Client: What is the target, and where does the antibody sit?

Consultant: It is a CENP-V/GFA domain-containing protein from Sphingomonadales, possibly just one domain of it. The site spans several strands and their neighboring loops. All structures and binding outcomes here are computational estimates, and none has been measured.

Client: Here is the target sequence: MTSRIAHCHCRQLQITTSGEPYAVVMCHCRGCQQRTGAPFGVGAYFKLSDYKIAGKSNPYVRTGASGSPFENRFCPDCGTTVYWLTPFHPDGIGIATGCFEGDDLPAPSRSVWESERHQWVDVPAKDRWLEGRGGAKVAE

And the starting antibody Fv: VH: QVQLVQSGAEVKKPGSSVKVSCKASGYTFDDSSMHWVRQAPGQGLEWIGVISPSRDDTAYNQKFKGRATITADKSTSTAYMELSSLRSEDTAVYYCARATWIITLLALVTDVWGQGTLVTVSS VL: QIQLTQSPSSLSASVGDRVTITCSASSSVEYLYWYQQKPGKAPKAWIYKASNLESGVPSRFSGSGSGTDYTLTISSLQPEDFATYYCQQRFSYRLTFGGGTKVEIK

This is the structural model for those sequences.
Amino acid sequence: MTSRIAHCHCRQLQITTSGEPYAVVMCHCRGCQQRTGAPFGVGAYFKLSDYKIAGKSNPYVRTGASGSPFENRFCPDCGTTVYWLTPFHPDGIGIATGCFEGDDLPAPSRSVWESERHQWVDVPAKDRWLEGRGGAKVAE
Amino acid sequence: QVQLVQSGAEVKKPGSSVKVSCKASGYTFDDSSMHWVRQAPGQGLEWIGVISPSRDDTAYNQKFKGRATITADKSTSTAYMELSSLRSEDTAVYYCARATWIITLLALVTDVWGQGTLVTVSS
Amino acid sequence: QIQLTQSPSSLSASVGDRVTITCSASSSVEYLYWYQQKPGKAPKAWIYKASNLESGVPSRFSGSGSGTDYTLTISSLQPEDFATYYCQQRFSYRLTFGGGTKVEIK
Repeated sequence: MTSRIAHCHCRQLQITTSGEPYAVVMCHCRGCQQRTGAPFGVGAYFKLSDYKIAGKSNPYVRTGASGSPFENRFCPDCGTTVYWLTPFHPDGIGIATGCFEGDDLPAPSRSVWESERHQWVDVPAKDRWLEGRGGAKVAE
Repeated sequence: QVQLVQSGAEVKKPGSSVKVSCKASGYTFDDSSMHWVRQAPGQGLEWIGVISPSRDDTAYNQKFKGRATITADKSTSTAYMELSSLRSEDTAVYYCARATWIITLLALVTDVWGQGTLVTVSS
Repeated sequence: QIQLTQSPSSLSASVGDRVTITCSASSSVEYLYWYQQKPGKAPKAWIYKASNLESGVPSRFSGSGSGTDYTLTISSLQPEDFATYYCQQRFSYRLTFGGGTKVEIK
């Protein structure tokens, strides 16, 4: 069984995961761009039984492009956003892939909000959406 | 209207098991998590665990891990909580409660509770 | 794990009294909730996110607080307000309840 650790810069906020994420999602929305300071964000999603959170976090709740909330959780000491809750994944959490030690997470299987994608960003996922899942798809 | 209707009261002997049901109606069962909470006579509320029906996935209070089993049947919109190796201190009212997002408040809340199921454990 | 301490554990008050109960968290929380429970009944959601009243909750109820310290106040106690009040916080999908405050008739 694979075990991984994700953490903030100062390591005070940590998440230990077991097994594989059930989804790895590349998101191009403005909120994810602002969260990362990069042209996109990537989240790995884990179900209730597959993670344990340690350390303190503060919330920053934003309204996503679809109108649904994202409860981002950041380390109050160093500012790193490590994980979030969202109605889009009502049975799990999203963890910022850049917070994981190592490089053995699966590649993104889904790409969303490509209507906001910077044109120089290549997308490795086959399941591609112009907006959120269930909306318009990118032509194959 | 959202309703959670629980199974009836049970009397059990120490060492046995009990399985309490919670039938949901008035919403899409897979869209919300279901919590189980108990209350011993004259005592406060104690969280047992949660199930996500869409992934058939659970998390438990460590106190109950190994004795509590939470399951769901999506075809009947029913959640279950089974508690094994019963002791007299497990005598309590057991509640199911739905958690859902209140979008206008940006909050995740347990907004609907079942009526409760009294489980009495005695010799 | 976050511990919630309610104070007082019980109080006696008369109709018309102003009642304040407190909930203190062992570390900062953002999503504190209040529930009302009458004997023999399931808890009812009462106040969301510290200060937002559930539909149908009388305006004599208010909630306030942030960080570690939260209060529920009843400005003029009515007969139907005699109940036990629980604070609750949520961290991820895990719930933690306070020990409750029983409000009794004097």

Numbering runs sequentially along each chain, not by an antibody scheme. Binder residues are marked VH or VL. What does trial 1 do, with tyrosine in place of VH Asp57?

Consultant: It is computed to be strongly unfavorable. This CDR-H2 aspartate lies against target Lys47 and Leu48, hydrogen bonding to Ser49 and the backbone of Leu48 and Ser49. A bulky ring probably cannot reproduce that arrangement, though the variant has no reliable pose.

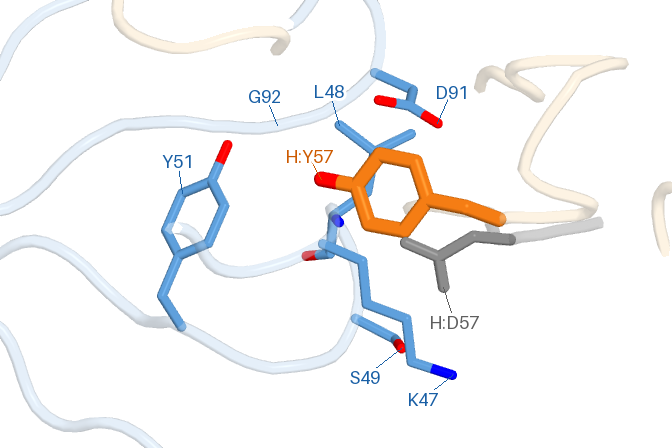
Tyrosine in place of VH Asp57, overlaid on the earlier pose near target Lys47, Leu48 and Ser49, with the old side chain gray, the new orange and target residues blue. These views use one predicted model apiece and draw its polar contacts as dashes; a bond that most other predictions lack is treated as absent in the text.

Client: Trial 2 combines that mutation with methionine in place of VL Tyr93.

Consultant: The pair is also computed to be strongly unfavorable against the baseline, our best design so far. The CDR-L3 tyrosine touches target Leu48 and Leu85 and hydrogen bonds to the backbone of His89, Pro90 and Gly92. Methionine lacks its ring and hydroxyl, but the pose is uncertain and its share of the damage cannot be separated.

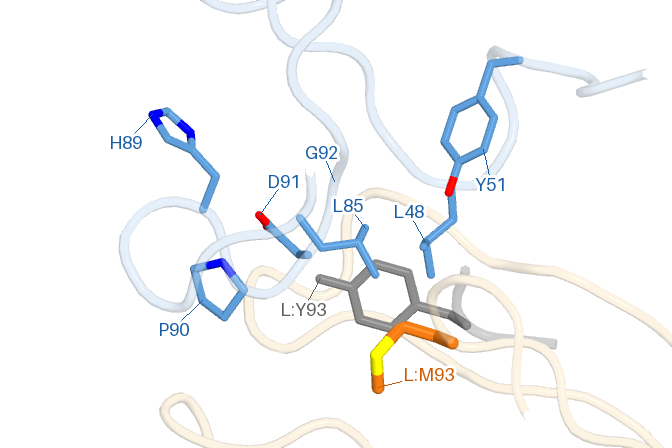
Methionine in place of VL Tyr93, overlaid on the earlier pose near target Leu85, Pro90 and Gly92.

Client: And trial 3, tyrosine in place of VH Ser52?

Consultant: That is computed to be unfavorable. The CDR-H2 serine hydrogen bonds to target Asp91. Tyrosine rests against Pro90 and Asp91 without that bond, suggesting that a short, well-placed hydroxyl matters more than added surface.

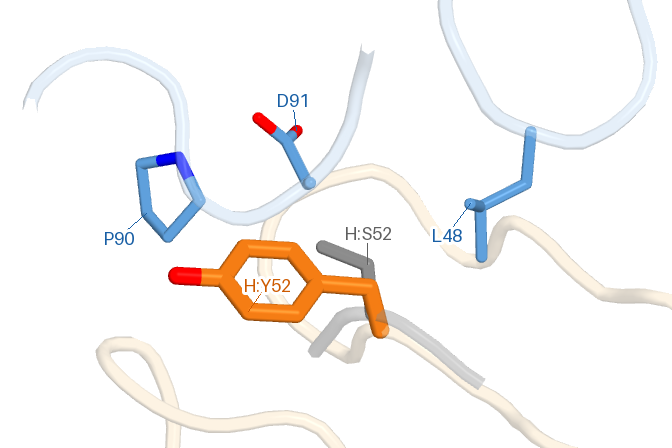
Tyrosine in place of VH Ser52, with target Pro90 and Asp91.

Client: Trial 4 puts methionine in place of VH Ser33.

Consultant: This mutation is computed to be favorable and joins the baseline. Serine at this CDR-H1 position makes no consistent target contact. Methionine reaches target Leu48 and Asp91, so its longer, flexible side chain probably fills unused space.

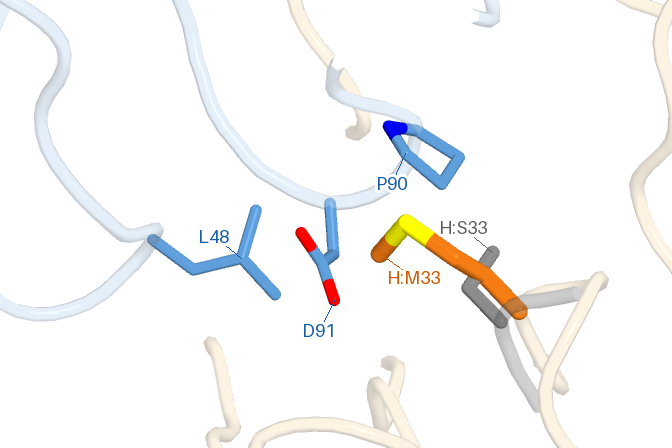
Methionine in place of VH Ser33, with target Leu48 and Asp91.

Client: What about threonine in place of VL Ser92 in trial 5?

Consultant: It is computed to be favorable and is carried forward. This CDR-L3 position trades a hydrogen bond to target Tyr51 for contact with Leu85, plausibly through the added methyl group. VH Trp101 leaves target Pro69 and Thr86 for Pro90, bonding to its backbone, and VH Leu106 gains target Phe70. The benefit may therefore be partly indirect.

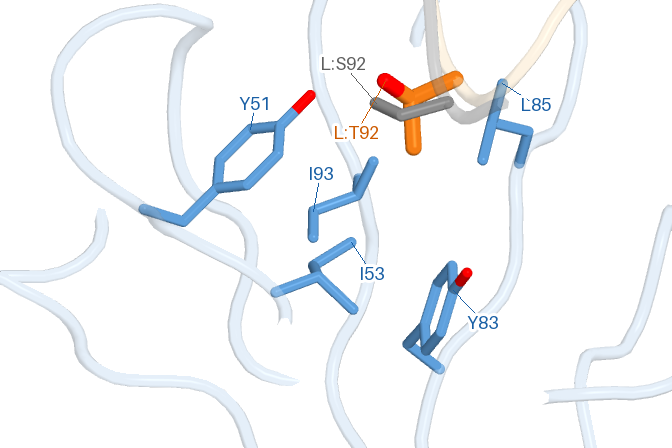
Threonine in place of VL Ser92, with target Tyr51 and Leu85.

Client: Trial 6 has glutamate in place of VH Thr58.

Consultant: The effect is computed to be about neutral, so the baseline stays. Either residue at this CDR-H2 position only grazes target Leu48 and Ser49, apparently leaving the new charge little to do.

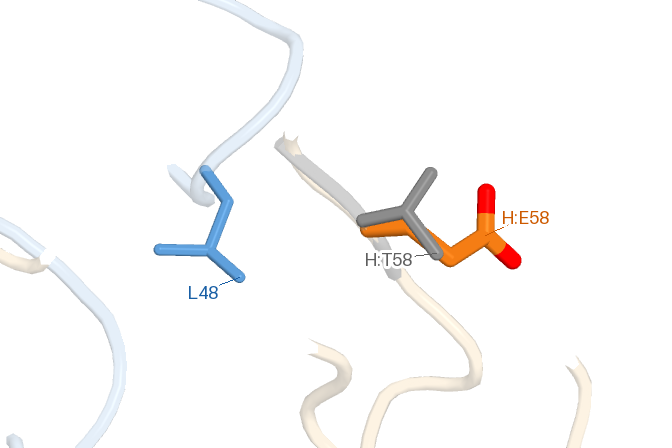
Glutamate in place of VH Thr58, with target Leu48.

Client: How does trial 7 fare, with valine in place of VH Leu106?

Consultant: Valine is computed to be favorable and is kept. In CDR-H3, it retains target Val61 and Pro69 but gives up Phe70 and Pro87. VH Trp101 regains target Thr86, while VL Tyr93 loses its bond to the target His89 backbone. A compact side chain may fit more easily, but the contacts do not clearly explain the gain.

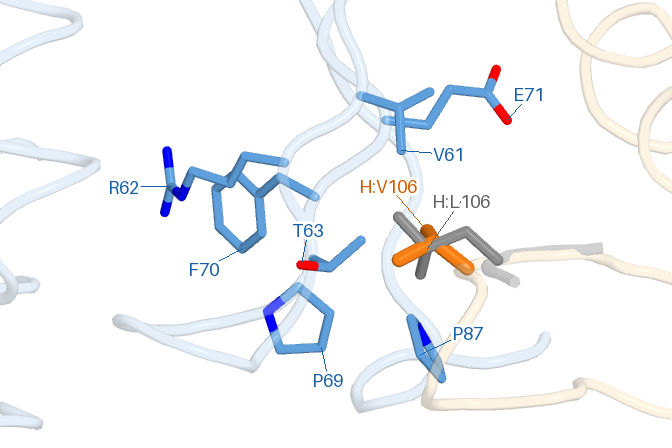
Valine in place of VH Leu106, with target Val61, Pro69, Phe70 and Pro87.

Client: Trial 8 puts tyrosine in place of VH Arg55.

Consultant: That change is computed to be unfavorable. In the baseline, this CDR-H2 arginine lies against target Tyr22 and forms a salt bridge with Asp91. Tyrosine instead meets Phe88 and Arg133 in a different pose, suggesting that the charge pair helps position the antibody.

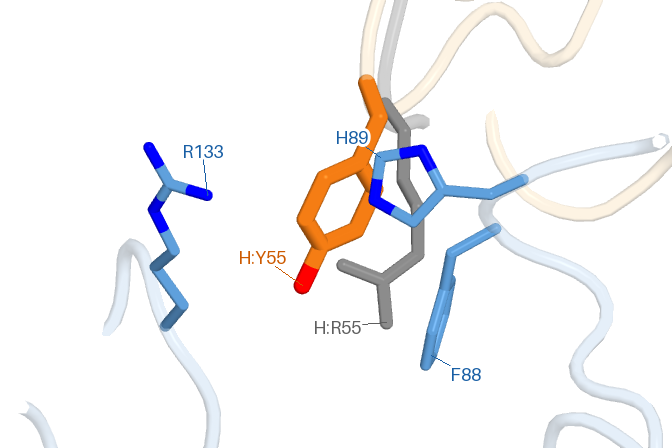
Tyrosine in place of VH Arg55 near target Phe88 and Arg133, with the old binder overlaid on the new pose.

Client: Trial 9 returns to tyrosine in place of VH Asp57, on the current baseline.

Consultant: Again it is computed to be strongly unfavorable. The aspartate now has a salt bridge with target Lys47 alongside its hydrogen bonds. Tyrosine loses these and lies against Phe88, His89 and Pro90, with the antibody docked differently. The small carboxylate seems to act as an anchor.

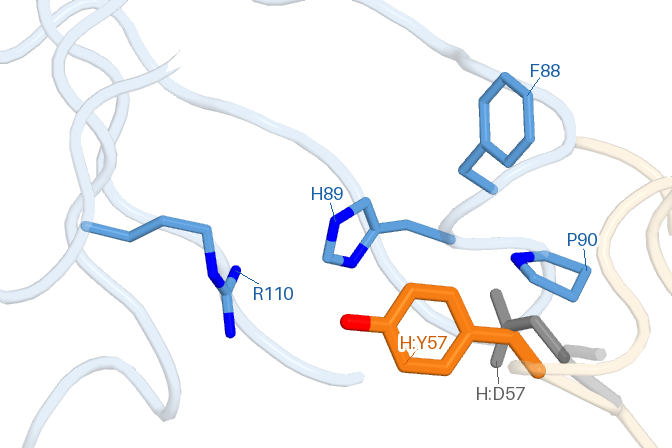
Tyrosine in place of VH Asp57 near target Phe88, His89 and Pro90, with the old binder overlaid on the new pose.

Client: Trial 10 pairs leucine in place of VH Arg55 with isoleucine in place of VH Val106.

Consultant: Together they are computed to be strongly unfavorable. Leucine exchanges target Tyr22 and the Asp91 salt bridge for Phe88, while isoleucine keeps Val61 but trades Pro69 for Pro59. The pose shifts, breaking polar links from VH Ser54, VH Asp57 and VH Trp101 to target Asp91, Lys47 and Pro90, respectively. Neither mutation can be blamed alone.

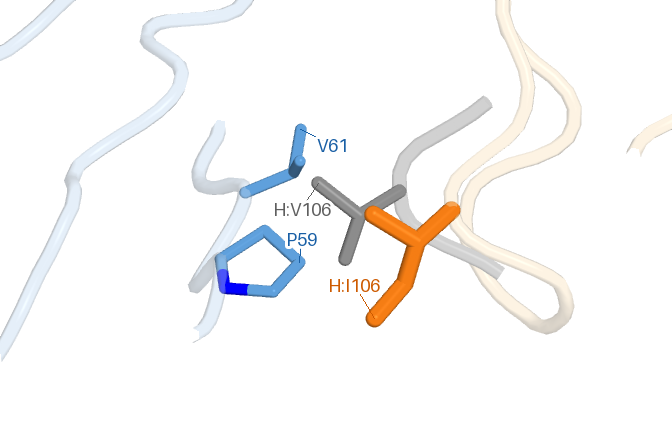
Isoleucine in place of VH Val106 near target Pro59 and Val61, with the old binder overlaid on the new pose.

Client: And trial 11, with proline in place of VH Val106 and arginine in place of VL Glu30?

Consultant: This combination is computed to be highly unfavorable. Proline still touches target Val61 and Pro69. In CDR-L1, arginine keeps target Pro59 and removes a like-charge pairing with Glu71, but forfeits glutamate's salt bridge with Arg73. VH Trp101 also moves from target Pro90 to Pro69. The charge reversal, a constrained loop, or both could be responsible.

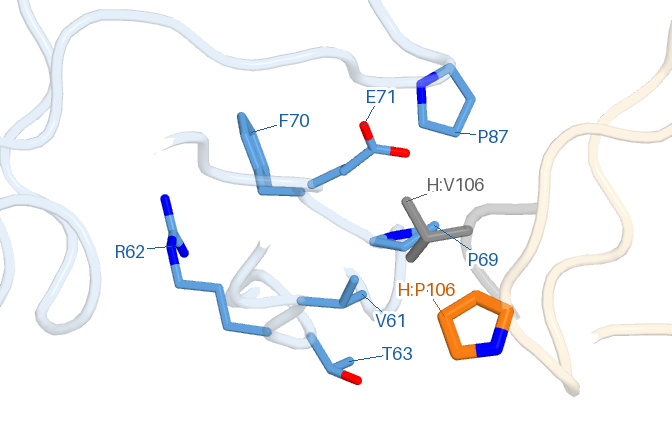
Proline in place of VH Val106, with target Val61 and Pro69.

Client: Trial 12 has methionine in place of VH Trp101.

Consultant: Methionine here is computed to be strongly unfavorable. The CDR-H3 tryptophan covers target Leu85, Thr86, Pro87 and Pro90 and hydrogen bonds to the Pro90 backbone. Methionine keeps only Pro87, presumably because it has neither the broad ring nor its NH donor.

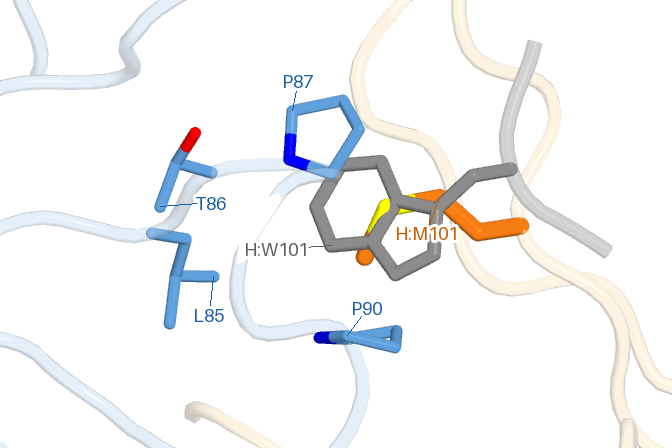
Methionine in place of VH Trp101, with target Leu85, Thr86, Pro87 and Pro90.

Client: Trial 13 combines alanine in place of VH Thr104 with histidine in place of VL Thr92.

Consultant: The pair is computed to be favorable, and both enter the baseline. In CDR-H3, alanine only brushes target Thr63, as threonine does. VL Thr92 has only marginal contacts by this stage, whereas histidine nestles against target Tyr51, Ile53 and Leu85 and hydrogen bonds to Tyr51. VH Val106 also gains target Phe70. A polar ring plausibly suits this patch, but no variant isolates either mutation.

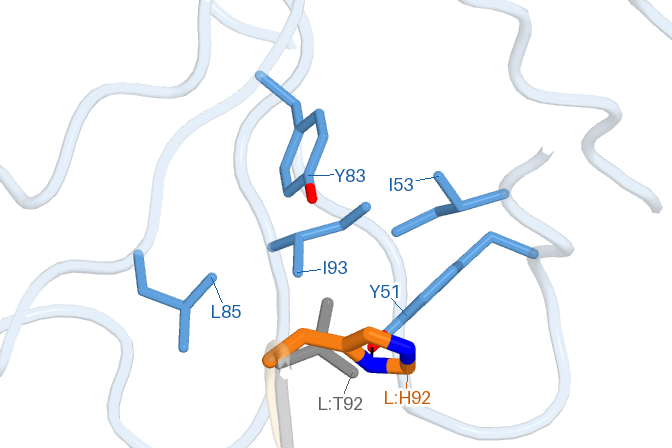
Histidine in place of VL Thr92, with target Tyr51, Ile53 and Leu85.

Client: What happens in trial 14, with alanine in place of VL Tyr93?

Consultant: It is computed to be strongly unfavorable. Alanine keeps target Leu48 but loses Leu85 and the stretch from Pro90 to Gly92, including the backbone hydrogen bonds. Other contacts rearrange, and a new bond from VL Tyr31 to target Glu71 apparently cannot compensate for the missing ring and hydroxyl.

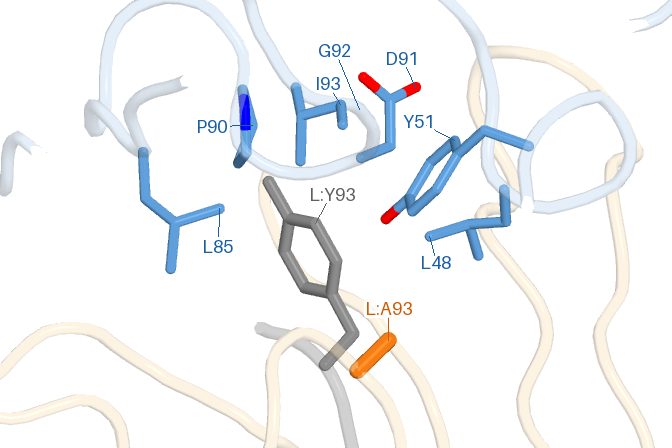
Alanine in place of VL Tyr93, with target Leu48, Leu85, Pro90 and Gly92.

Client: Trial 15 puts alanine in place of VH Thr58.

Consultant: That is computed to be essentially neutral, and threonine stays. Both residues merely skim target Leu48 and Ser49, as glutamate does, which suggests a tolerant edge position.

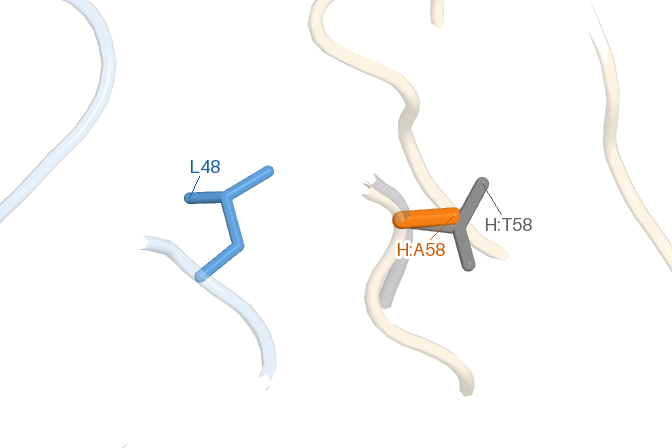
Alanine in place of VH Thr58, with target Leu48.

Client: Which design is best overall?

Consultant: The trial 13 design, which is computed to be far more favorable than the start and has a confidently predicted interface. It carries methionine in place of VH Ser33, alanine in place of VH Thr104, valine in place of VH Leu106 and histidine in place of VL Ser92.

Its sequence is: VH: QVQLVQSGAEVKKPGSSVKVSCKASGYTFDDSMMHWVRQAPGQGLEWIGVISPSRDDTAYNQKFKGRATITADKSTSTAYMELSSLRSEDTAVYYCARATWIIALVALVTDVWGQGTLVTVSS VL: QIQLTQSPSSLSASVGDRVTITCSASSSVEYLYWYQQKPGKAPKAWIYKASNLESGVPSRFSGSGSGTDYTLTISSLQPEDFATYYCQQRFHYRLTFGGGTKVEIK

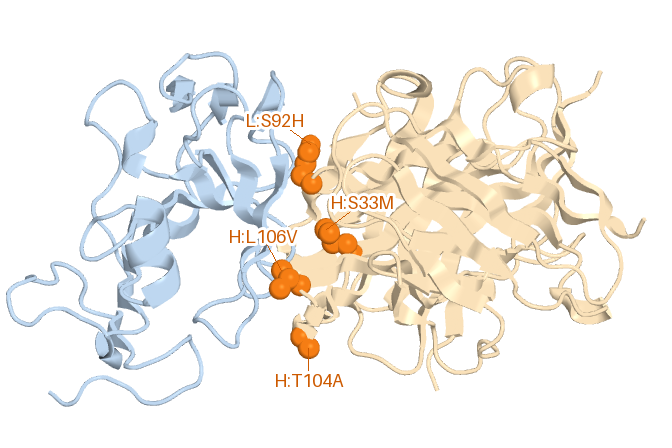
The whole final complex, with the target pale blue, the binder pale orange and side chains that differ from the start as orange spheres.

Client: So what does this target want from a binder?

Consultant: The predictions favor precise polar partners in CDR-H2: VH Asp57 for the target loop from Lys47 to Ser49, and VH Ser52, VH Ser54 and VH Arg55 around target Asp91. They also favor aromatics that can hydrogen bond to backbone, VH Trp101 and VL Tyr93, around target Leu85 and Pro90.

Beside these, they prefer a long, flexible methionine at VH 33 and a compact valine at VH 106. Histidine at VL 92 appears to suit target Tyr51, though it is assessed only alongside VH Ala104. VH 58 tolerates both replacements tried.

The predictions argue against tyrosine at VH 52, 55 or 57, and against shrinking VH Trp101 or VL Tyr93. Leucine at VH 55, isoleucine or proline at VH 106 and arginine at VL 30 warrant caution, but that evidence comes only from paired mutations.